Biochemist: The target is a DUF1772-domain-containing protein from Helotiales: MADQTFPIRLAQTLGLTTQGIIAGLSLSYSIIAVPRLLESPTPLMLKQWATMYNTGKLFMPPLSLLSASTFFYLASQFRHVPSSLAAQKYWMFITAGILACAQVPYTVLLMKGTNGRLMEKEKEVRSLKSGDRIVEIGVGERESARELVDWWAVLNLGRSTFLTAGFVVAVWNVVN

The starting binder is a nanobody, numbered sequentially along its chain: EVQLVESGGGLVQAGGSLRLSCVASGITIGNNFMAWYRQPPGNERDWVATIYGSQTDYADSVKGRFTVSRDNAKNTLYLQMNSLEPEDTATYYCWDNLNRIWGQGTLVTVSS

Backbone model:
Amino acid sequence: MADQTFPIRLAQTLGLTTQGIIAGLSLSYSIIAVPRLLESPTPLMLKQWATMYNTGKLFMPPLSLLSASTFFYLASQFRHVPSSLAAQKYWMFITAGILACAQVPYTVLLMKGTNGRLMEKEKEVRSLKSGDRIVEIGVGERESARELVDWWAVLNLGRSTFLTAGFVVAVWNVVN
Amino acid sequence: EVQLVESGGGLVQAGGSLRLSCVASGITIGNNFMAWYRQPPGNERDWVATIYGSQTDYADSVKGRFTVSRDNAKNTLYLQMNSLEPEDTATYYCWDNLNRIWGQGTLVTVSS
């Protein structure tokens, strides 16, 4: 008989490791990175935020989909046993998978506008002549770049909550 | 090589008791999700009991009469069957969900 434990162990390893990494990275953006950005002059703050954002969008969505897929695969292992214990394990992995992939629609619906405004402000600062880049830039709108970066951290903390909850539910389900 | 071997089946009179054993080899059963099933003669296999860690669950037809347990030192799953009835007559199988394996089964016959 083929060894059927390897795919399950692989899914557990990949899913938990990936989810833990993205939950930790997402949380650190809000509690470590953004407070450091807010200590910088506005031109530097915007450039560093944009670098952080562009790097994150390469990794975070595909990794969240990978972890969600592994959790849905693990859930499917419990559908065939008519037991309340099996149903509990099934729905906990389903919940973990939903929480893991929820960051994608969360970003599109709640953060896309703020991301767009911040990228616009970074582009404007980047296009200024060298003599202008020391001065705080007030673009024609009255919103502060600092207020937007701070708001981004608040929105991202909400996103981090989904990722962390998905990780905790998945870990609890694997170890218990 | 991973396998499950059931034992302890036999003939018993109604109202009697039996304890089935399921010895695992090639794996440590630990806290694995494991179950007992039974297949009455000429019928389909029915779920009987599940154990996962210290949690247990039972089919309504056996609740209060059957107890599933596990001894990790002996790498063995047990099914204590009390107050047996003729309708409990079946071949009993051990199932390990993680490894997706069945045991060979042990026959329990309950005579009236």
């Amino acid at each position: 008989m083929a060894d059927q434990t390897f795919p399950i162990r692989l899914a557990q390893t990949l899913g938990l490791t990936t989810q833990g990494i993205i939950a930790g990275l997402s949380l650190s953006y809000s509690i470590i990175a953004v407070p450091r950005l807010l200590e910088s002059p506005t031109p530097l703050m915007l450039k560093q935020w944009a670098t952080m954002y562009n790097t994150g969008k390469l990794f975070m969505p595909p990794l969240s989909l990978l972890s969600a897929s592994t959790f849905f695969y693990l859930a499917s292992q419990f559908r065939h046993v008519p037991s309340s214990l099996a149903a509990q394990k099934y729905w906990m992995f389903i919940t973990a998978g939903i929480l893991a992939c929820a960051q994608v629609p969360y970003t599109v619906l709640l953060m896309k506008g703020t991301n767009g405004r911040l990228m616009e402000k970074e582009k404007e600062v980047r296009s200024l002549k060298s003599g202008d880049r020391i001065v705080e830039i007030g673009v024609g709108e009255r919103e502060s770049a600092r207020e937007l970066v701070d708001w981004w951290a608040v929105l991202n903390l909400g996103r981090s909550t989904f990722l962390t909850a998905g990780f905790v539910v998945a870990v609890w389900n694997v170890v218990n | 090589e991973v396998q499950l071997v059931e034992s302890g089946g036999g003939l018993v009179q109604a109202g009697g008791s039996l304890r089935l054993s399921c010895v695992a080899s090639g794996i440590t059963i630990g806290n694995n999700f494991m179950a007992w099933y039974r297949q009455p003669p000429g019928n389909e296999r029915d779920w009987v009991a599940t154990i996962y860690g210290s949690q247990t669950d039972y089919a309504d037809s056996v609740k209060g009469r059957f107890t599933v347990s596990r001894d990790n030192a002996k790498n063995t799953l047990y099914l204590q069957m009390n107050s047996l009835e003729p309708e409990d007559t079946a071949t009993y199988y051990c199932w390990d969900n993680l490894n997706r394996i069945w045991g060979q089964g042990t026959l329990v016959t309950v005579s009236s």

How does it sit?

Structural biologist: Its CDR1 residue Phe33 rests against the target's Phe78, Val81 and Ala86, and framework Trp47 covers the target's Pro82 and Ser83. In CDR2, Tyr52 meets the target's Lys89 and Asn176, Gln55 touches Leu85, and Asp57 hydrogen-bonds to Ser83 and Ser84. In CDR3, Leu98 lies against the target's helical Thr5 and Ile8, while Arg100 touches Gln4 and hydrogen-bonds to Gln77. All structures and binding outcomes here are computed, not measured.

Biochemist: If the Y52H+D57E variant were made, would it lose grip?

Structural biologist: Yes, its predicted grip loosens. No reliable pose emerges, so the new contacts are unknown. Glutamate keeps the charge of Asp57 but may be too long for the target's serines, though His52 could also be responsible.

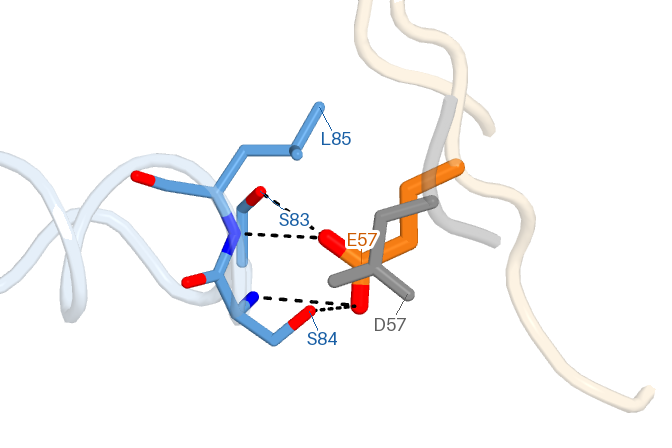
D57E beside the target's Ser83, Ser84 and Leu85, with the old side chain gray, the new one orange and target residues blue. Each close-up shows one of several predicted models, with close polar atoms joined by dashes; the description keeps to bonds found in a majority of the models.

Biochemist: Tell me if F33P+Q55R compromises binding.

Structural biologist: Yes, predicted binding is compromised, again without a trustworthy placement. Proline removes the ring lying against the target's Phe78 and constrains CDR1, while arginine brings positive charge near its Leu85 and Lys89. Either could hurt.

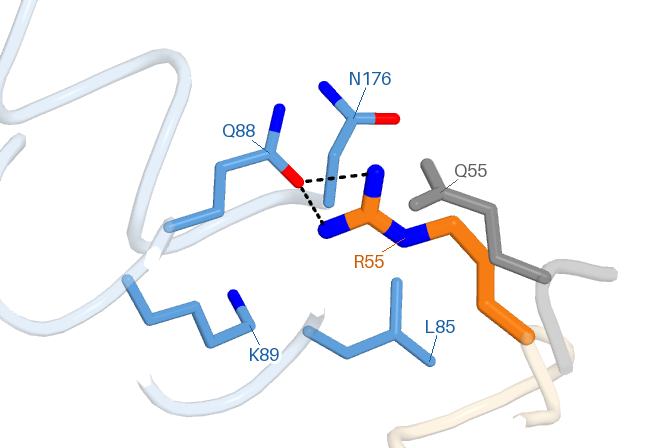
Q55R with the target's Leu85, Gln88, Lys89 and Asn176.

Biochemist: What is the expected outcome of Y52L+R100K?

Structural biologist: Likely improved, so this becomes the parent sequence. Leu52 keeps the target's Lys89 but lets go of Asn176, and Lys100 keeps the hydrogen bond to Gln77 but leaves Gln4. The binder's Thr50 now touches the target's Ser83. Slimmer side chains may seat better, though I can't separate their effects.

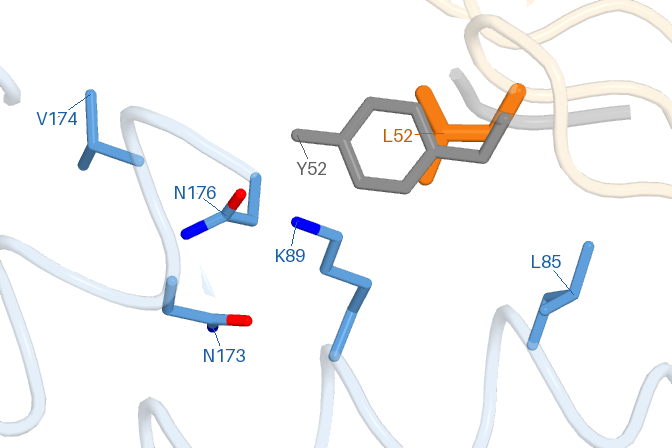
Y52L with the target's Leu85, Lys89 and Asn176.

Biochemist: Would N97L+N99F loosen the hold?

Structural biologist: No, the modelled hold tightens, and both mutations carry forward. In CDR3, Asn97 hydrogen-bonds to the target's His80 and the Gln77 backbone, whereas Leu97 nestles against Gln77 and Phe78. Asn99 only grazes the target's first helix, but Phe99 settles onto its Thr5. The binder's Trp95 also reaches the target's Val81. Burying nonpolar surface probably outweighs the lost hydrogen bonds.

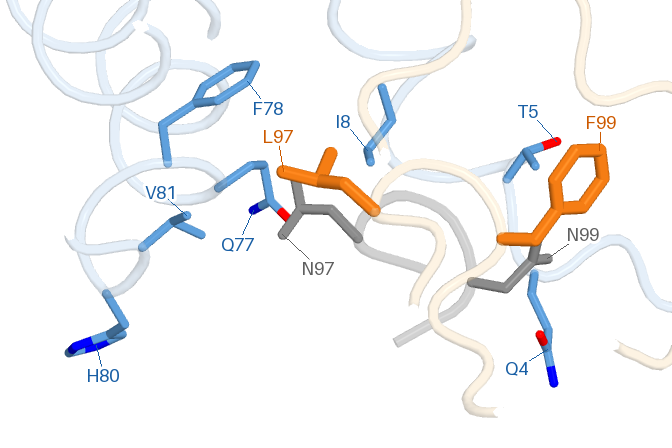
N97L+N99F with the target's Thr5, Gln77, Phe78 and His80.

Biochemist: Does T28D+W95F compromise binding?

Structural biologist: It doesn't; it strengthens predicted binding and gives the new parent sequence. CDR1 position 28 makes no lasting contact either way, and Phe95 gives up the target's Val81. The binder's Leu97 shifts from Phe78 to Val81, its Phe33 from Val81 to Lys89, and its Asp57 leans toward Ser83. These shifts don't clearly explain the gain.

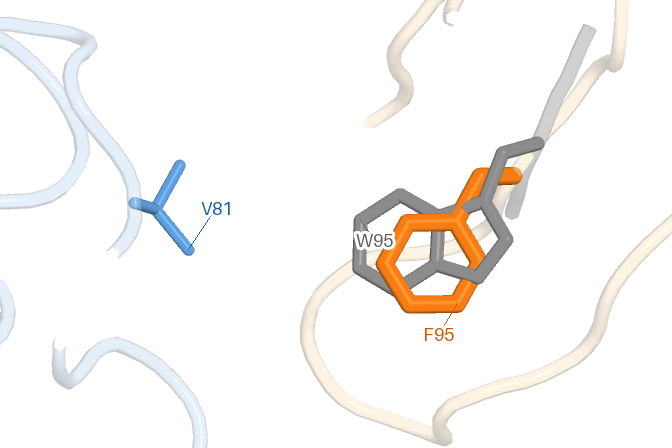
W95F with the target's Val81.

Biochemist: How should L52Y+L98Y compare with the parent sequence?

Structural biologist: Likely much impaired. Tyr52 regains the target's Asn176 and hydrogen-bonds to its backbone. But where Leu98 touches the target's Ile8, Gln77 and Phe78, Tyr98 keeps only Phe78. The binder's Phe33, Thr50 and Phe99 lose contacts too, suggesting that the added bulk unseats it.

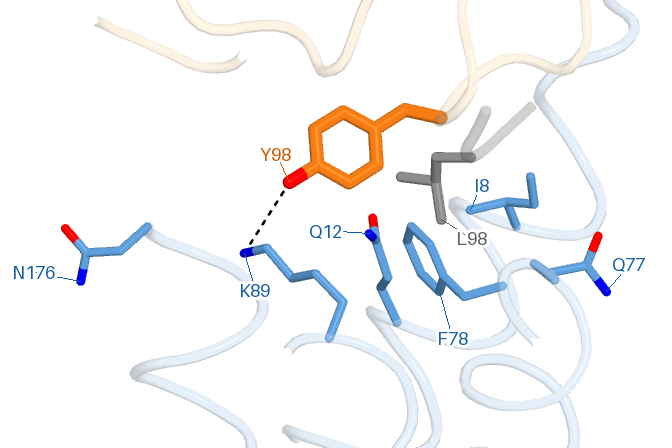
L98Y with the target's Ile8, Gln77 and Phe78.

Biochemist: If Q55T were made, would the grip weaken?

Structural biologist: No, the predicted grip stays about the same, and the parent sequence keeps Gln55. Threonine still touches the target's Leu85, so the long amide seems unnecessary. The binder's Asp57 loses some packing against Ser83 at no evident cost.

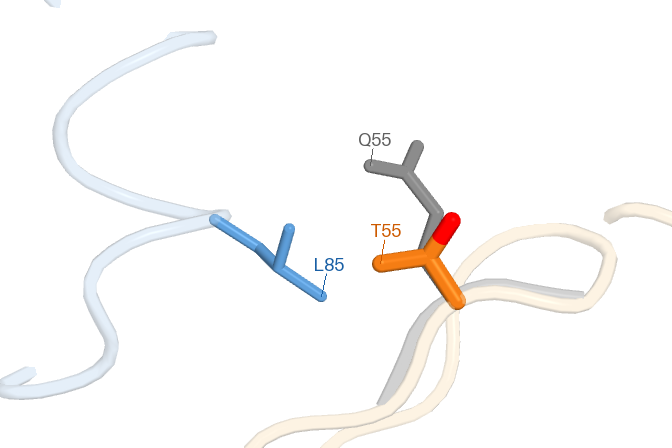
Q55T with the target's Leu85.

Biochemist: Tell me if D57Y+K100Q harms binding.

Structural biologist: Yes, severely in the prediction, which finds no dependable pose. Tyrosine replaces the small carboxylate bonded to the target's Ser83 and Ser84, and glutamine replaces the lysine bonded to its Gln77 backbone. Both polar attachments change together, so the blame is uncertain.

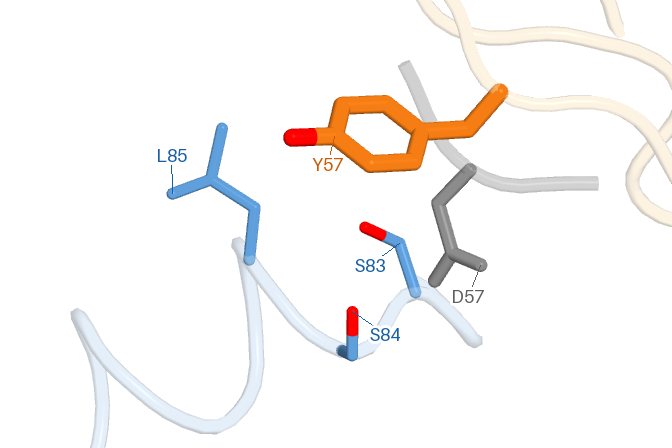
D57Y with the target's Ser83, Ser84 and Leu85.

Biochemist: What do you expect from F33Y+F99Y?

Structural biologist: Likely much weaker binding than the parent sequence. Tyr33 gains a hydrogen bond to the target's Ala86 backbone but loses Lys89, and Tyr99 keeps Thr5 and Ile8 but loses Arg9. The binder's Thr50 and Asp57 also lose packing against Ser83. The added hydroxyls may be awkward to fit against these largely nonpolar surfaces.

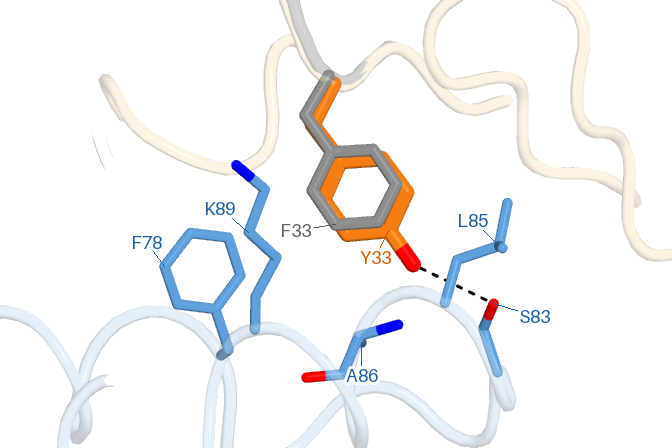
F33Y with the target's Phe78, Leu85, Ala86 and Lys89.

Biochemist: Would the L97N variant lose grip?

Structural biologist: Yes, its computed grip loosens sharply. Asn97 touches the target's Val81, as leucine does, but doesn't recover its original hydrogen bonds. The binder's Phe33, Asp57 and Leu98 shed contacts, although Leu52 gains the target's Leu85. This mutation stands alone, so it supports a nonpolar side chain here, probably because burying an unpaired amide is costly.

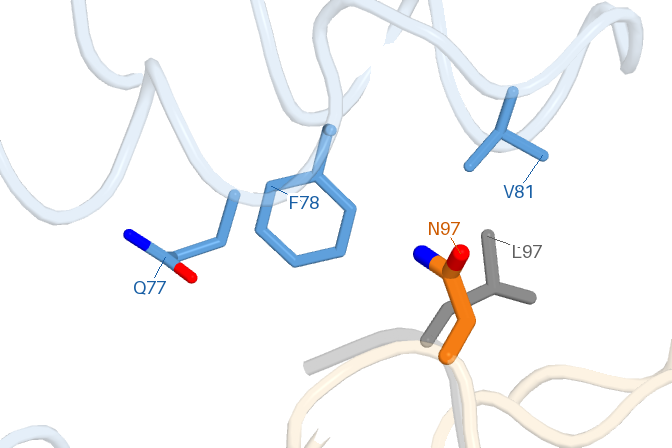
L97N with the target's Gln77, Phe78 and Val81.

Biochemist: Is binding compromised by F33V?

Structural biologist: No, predicted binding strengthens, and Val33 enters the parent sequence. It keeps the target's Phe78 and Lys89 while releasing Leu85 and Ala86. The binder's Thr50 picks up Leu85 and its Leu97 regains Phe78, though its Phe99 leaves Arg9. A smaller hydrophobic residue may let its neighbors close in.

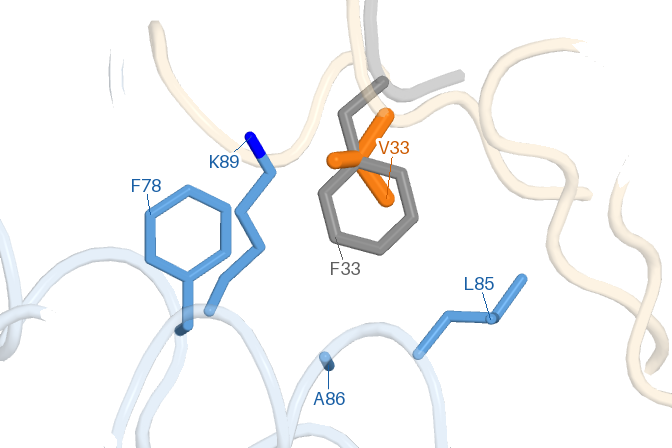
F33V with the target's Phe78, Leu85, Ala86 and Lys89.

Biochemist: Give me the expected outcome of I51V+L98Y.

Structural biologist: Likely far poorer than the parent sequence. CDR2 position 51 only brushes the target's Leu85 either way. Tyr98 keeps the target's Ile8 and Phe78, loses Gln77, reaches Phe93 and hydrogen-bonds to Gln12. Those contacts don't explain the drop. Both rounds with Tyr98 fare badly, which casts suspicion on it, but neither isolates it.

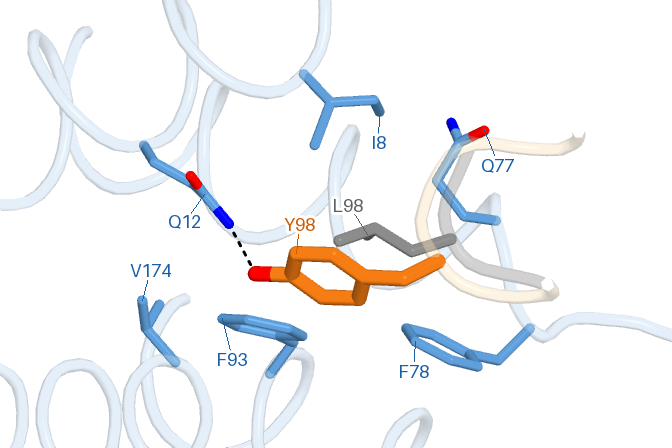
L98Y with the target's Ile8, Gln12, Gln77, Phe78 and Phe93.

Biochemist: Would Q55G+F99L slacken the grip?

Structural biologist: Yes, the predicted grip slackens. Gly55 all but loses the target's Leu85, while Leu99 touches Thr5 and Ile8 just as phenylalanine does. The cost could come from the missing side chain, a floppier CDR2, or less coverage of the target's helix.

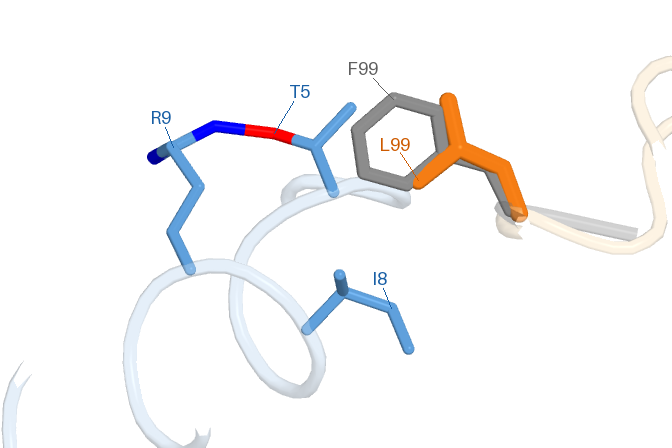
F99L with the target's Thr5, Ile8 and Arg9.

Biochemist: Tell me if D57L+I101G compromises binding.

Structural biologist: Yes, modelled binding falls steeply, and no convincing pose remains. Leucine is near aspartate in size, but its side chain cannot hydrogen-bond to the target's serines. Glycine also removes the CDR3 side chain touching the target's Gln4, so both may contribute.

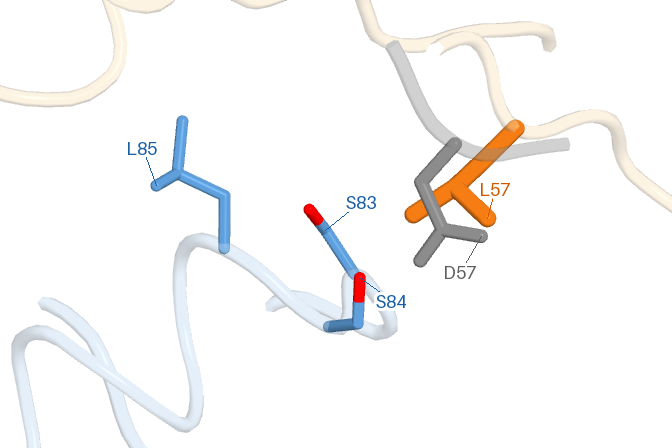
D57L with the target's Ser83, Ser84 and Leu85.

Biochemist: How is L52Y+F99N expected to fare?

Structural biologist: Likely much worse than the parent sequence. Tyr52 again bonds to the target's Asn176 backbone, while Asn99 keeps Thr5 but loses Ile8. The binder's Lys100 and Ile101 gain the target's Gln4 and Asp3, respectively. Uncovering the nonpolar Ile8 plausibly hurts, though Tyr52 may share the blame.

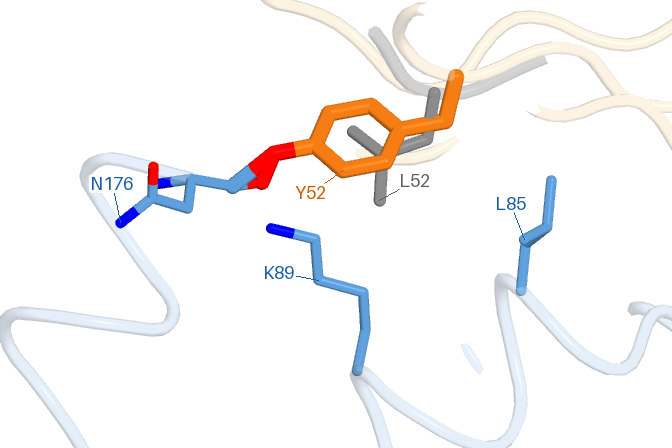
L52Y with the target's Leu85, Lys89 and Asn176.

Biochemist: If D57I were made, would it lose its hold?

Structural biologist: Yes, the predicted hold weakens greatly, leaving no credible pose. Isoleucine cannot replace the bonds from Asp57 to the target's Ser83 and Ser84, including the Ser84 backbone. Here the change is isolated. Since variants with glutamate, tyrosine or leucine also lose the pose, I infer that both the carboxylate and its short reach matter.

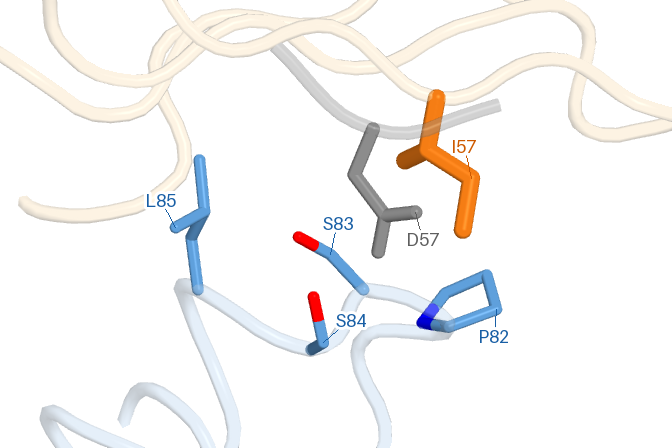
D57I with the target's Pro82, Ser83, Ser84 and Leu85.

Biochemist: Which design comes out best overall?

Structural biologist: The one carrying T28D+F33V+Y52L+W95F+N97L+N99F+R100K, with a confidently modelled interface and far better predicted binding than the start: EVQLVESGGGLVQAGGSLRLSCVASGIDIGNNVMAWYRQPPGNERDWVATILGSQTDYADSVKGRFTVSRDNAKNTLYLQMNSLEPEDTATYYCFDLLFKIWGQGTLVTVSS

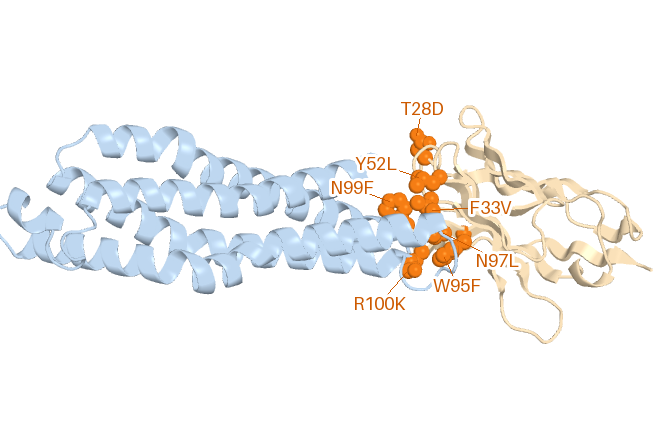
The whole final complex, with the target pale blue, the binder pale orange and side chains that differ from the start as orange spheres.

Biochemist: What does this target want from a binder?

Structural biologist: The predictions favor a short polar anchor beside a compact hydrophobic surface. The binder's Asp57 bonds to the target's Ser83 and Ser84, flanked by Trp47 and Thr50, while glutamine or threonine at 55 covers the target's Leu85. The binder's Val33 and Leu97 meet the target's Phe78, with Leu97 also on Val81, and both have support from single mutations.

Paired mutations give less certain support to binder Leu52 against the target's Lys89, Leu98 and Phe99 over its Ile8, and Lys100 bonding to its Gln77.

The predictions argue against replacing Asp57 or putting asparagine at 97 and, more tentatively, against tyrosine at 33, 52 or 98 and smaller or more polar residues at 99. Those tyrosines can add hydrogen bonds, yet the variants carrying them are predicted to bind less well, so fit appears to matter more than an extra bond.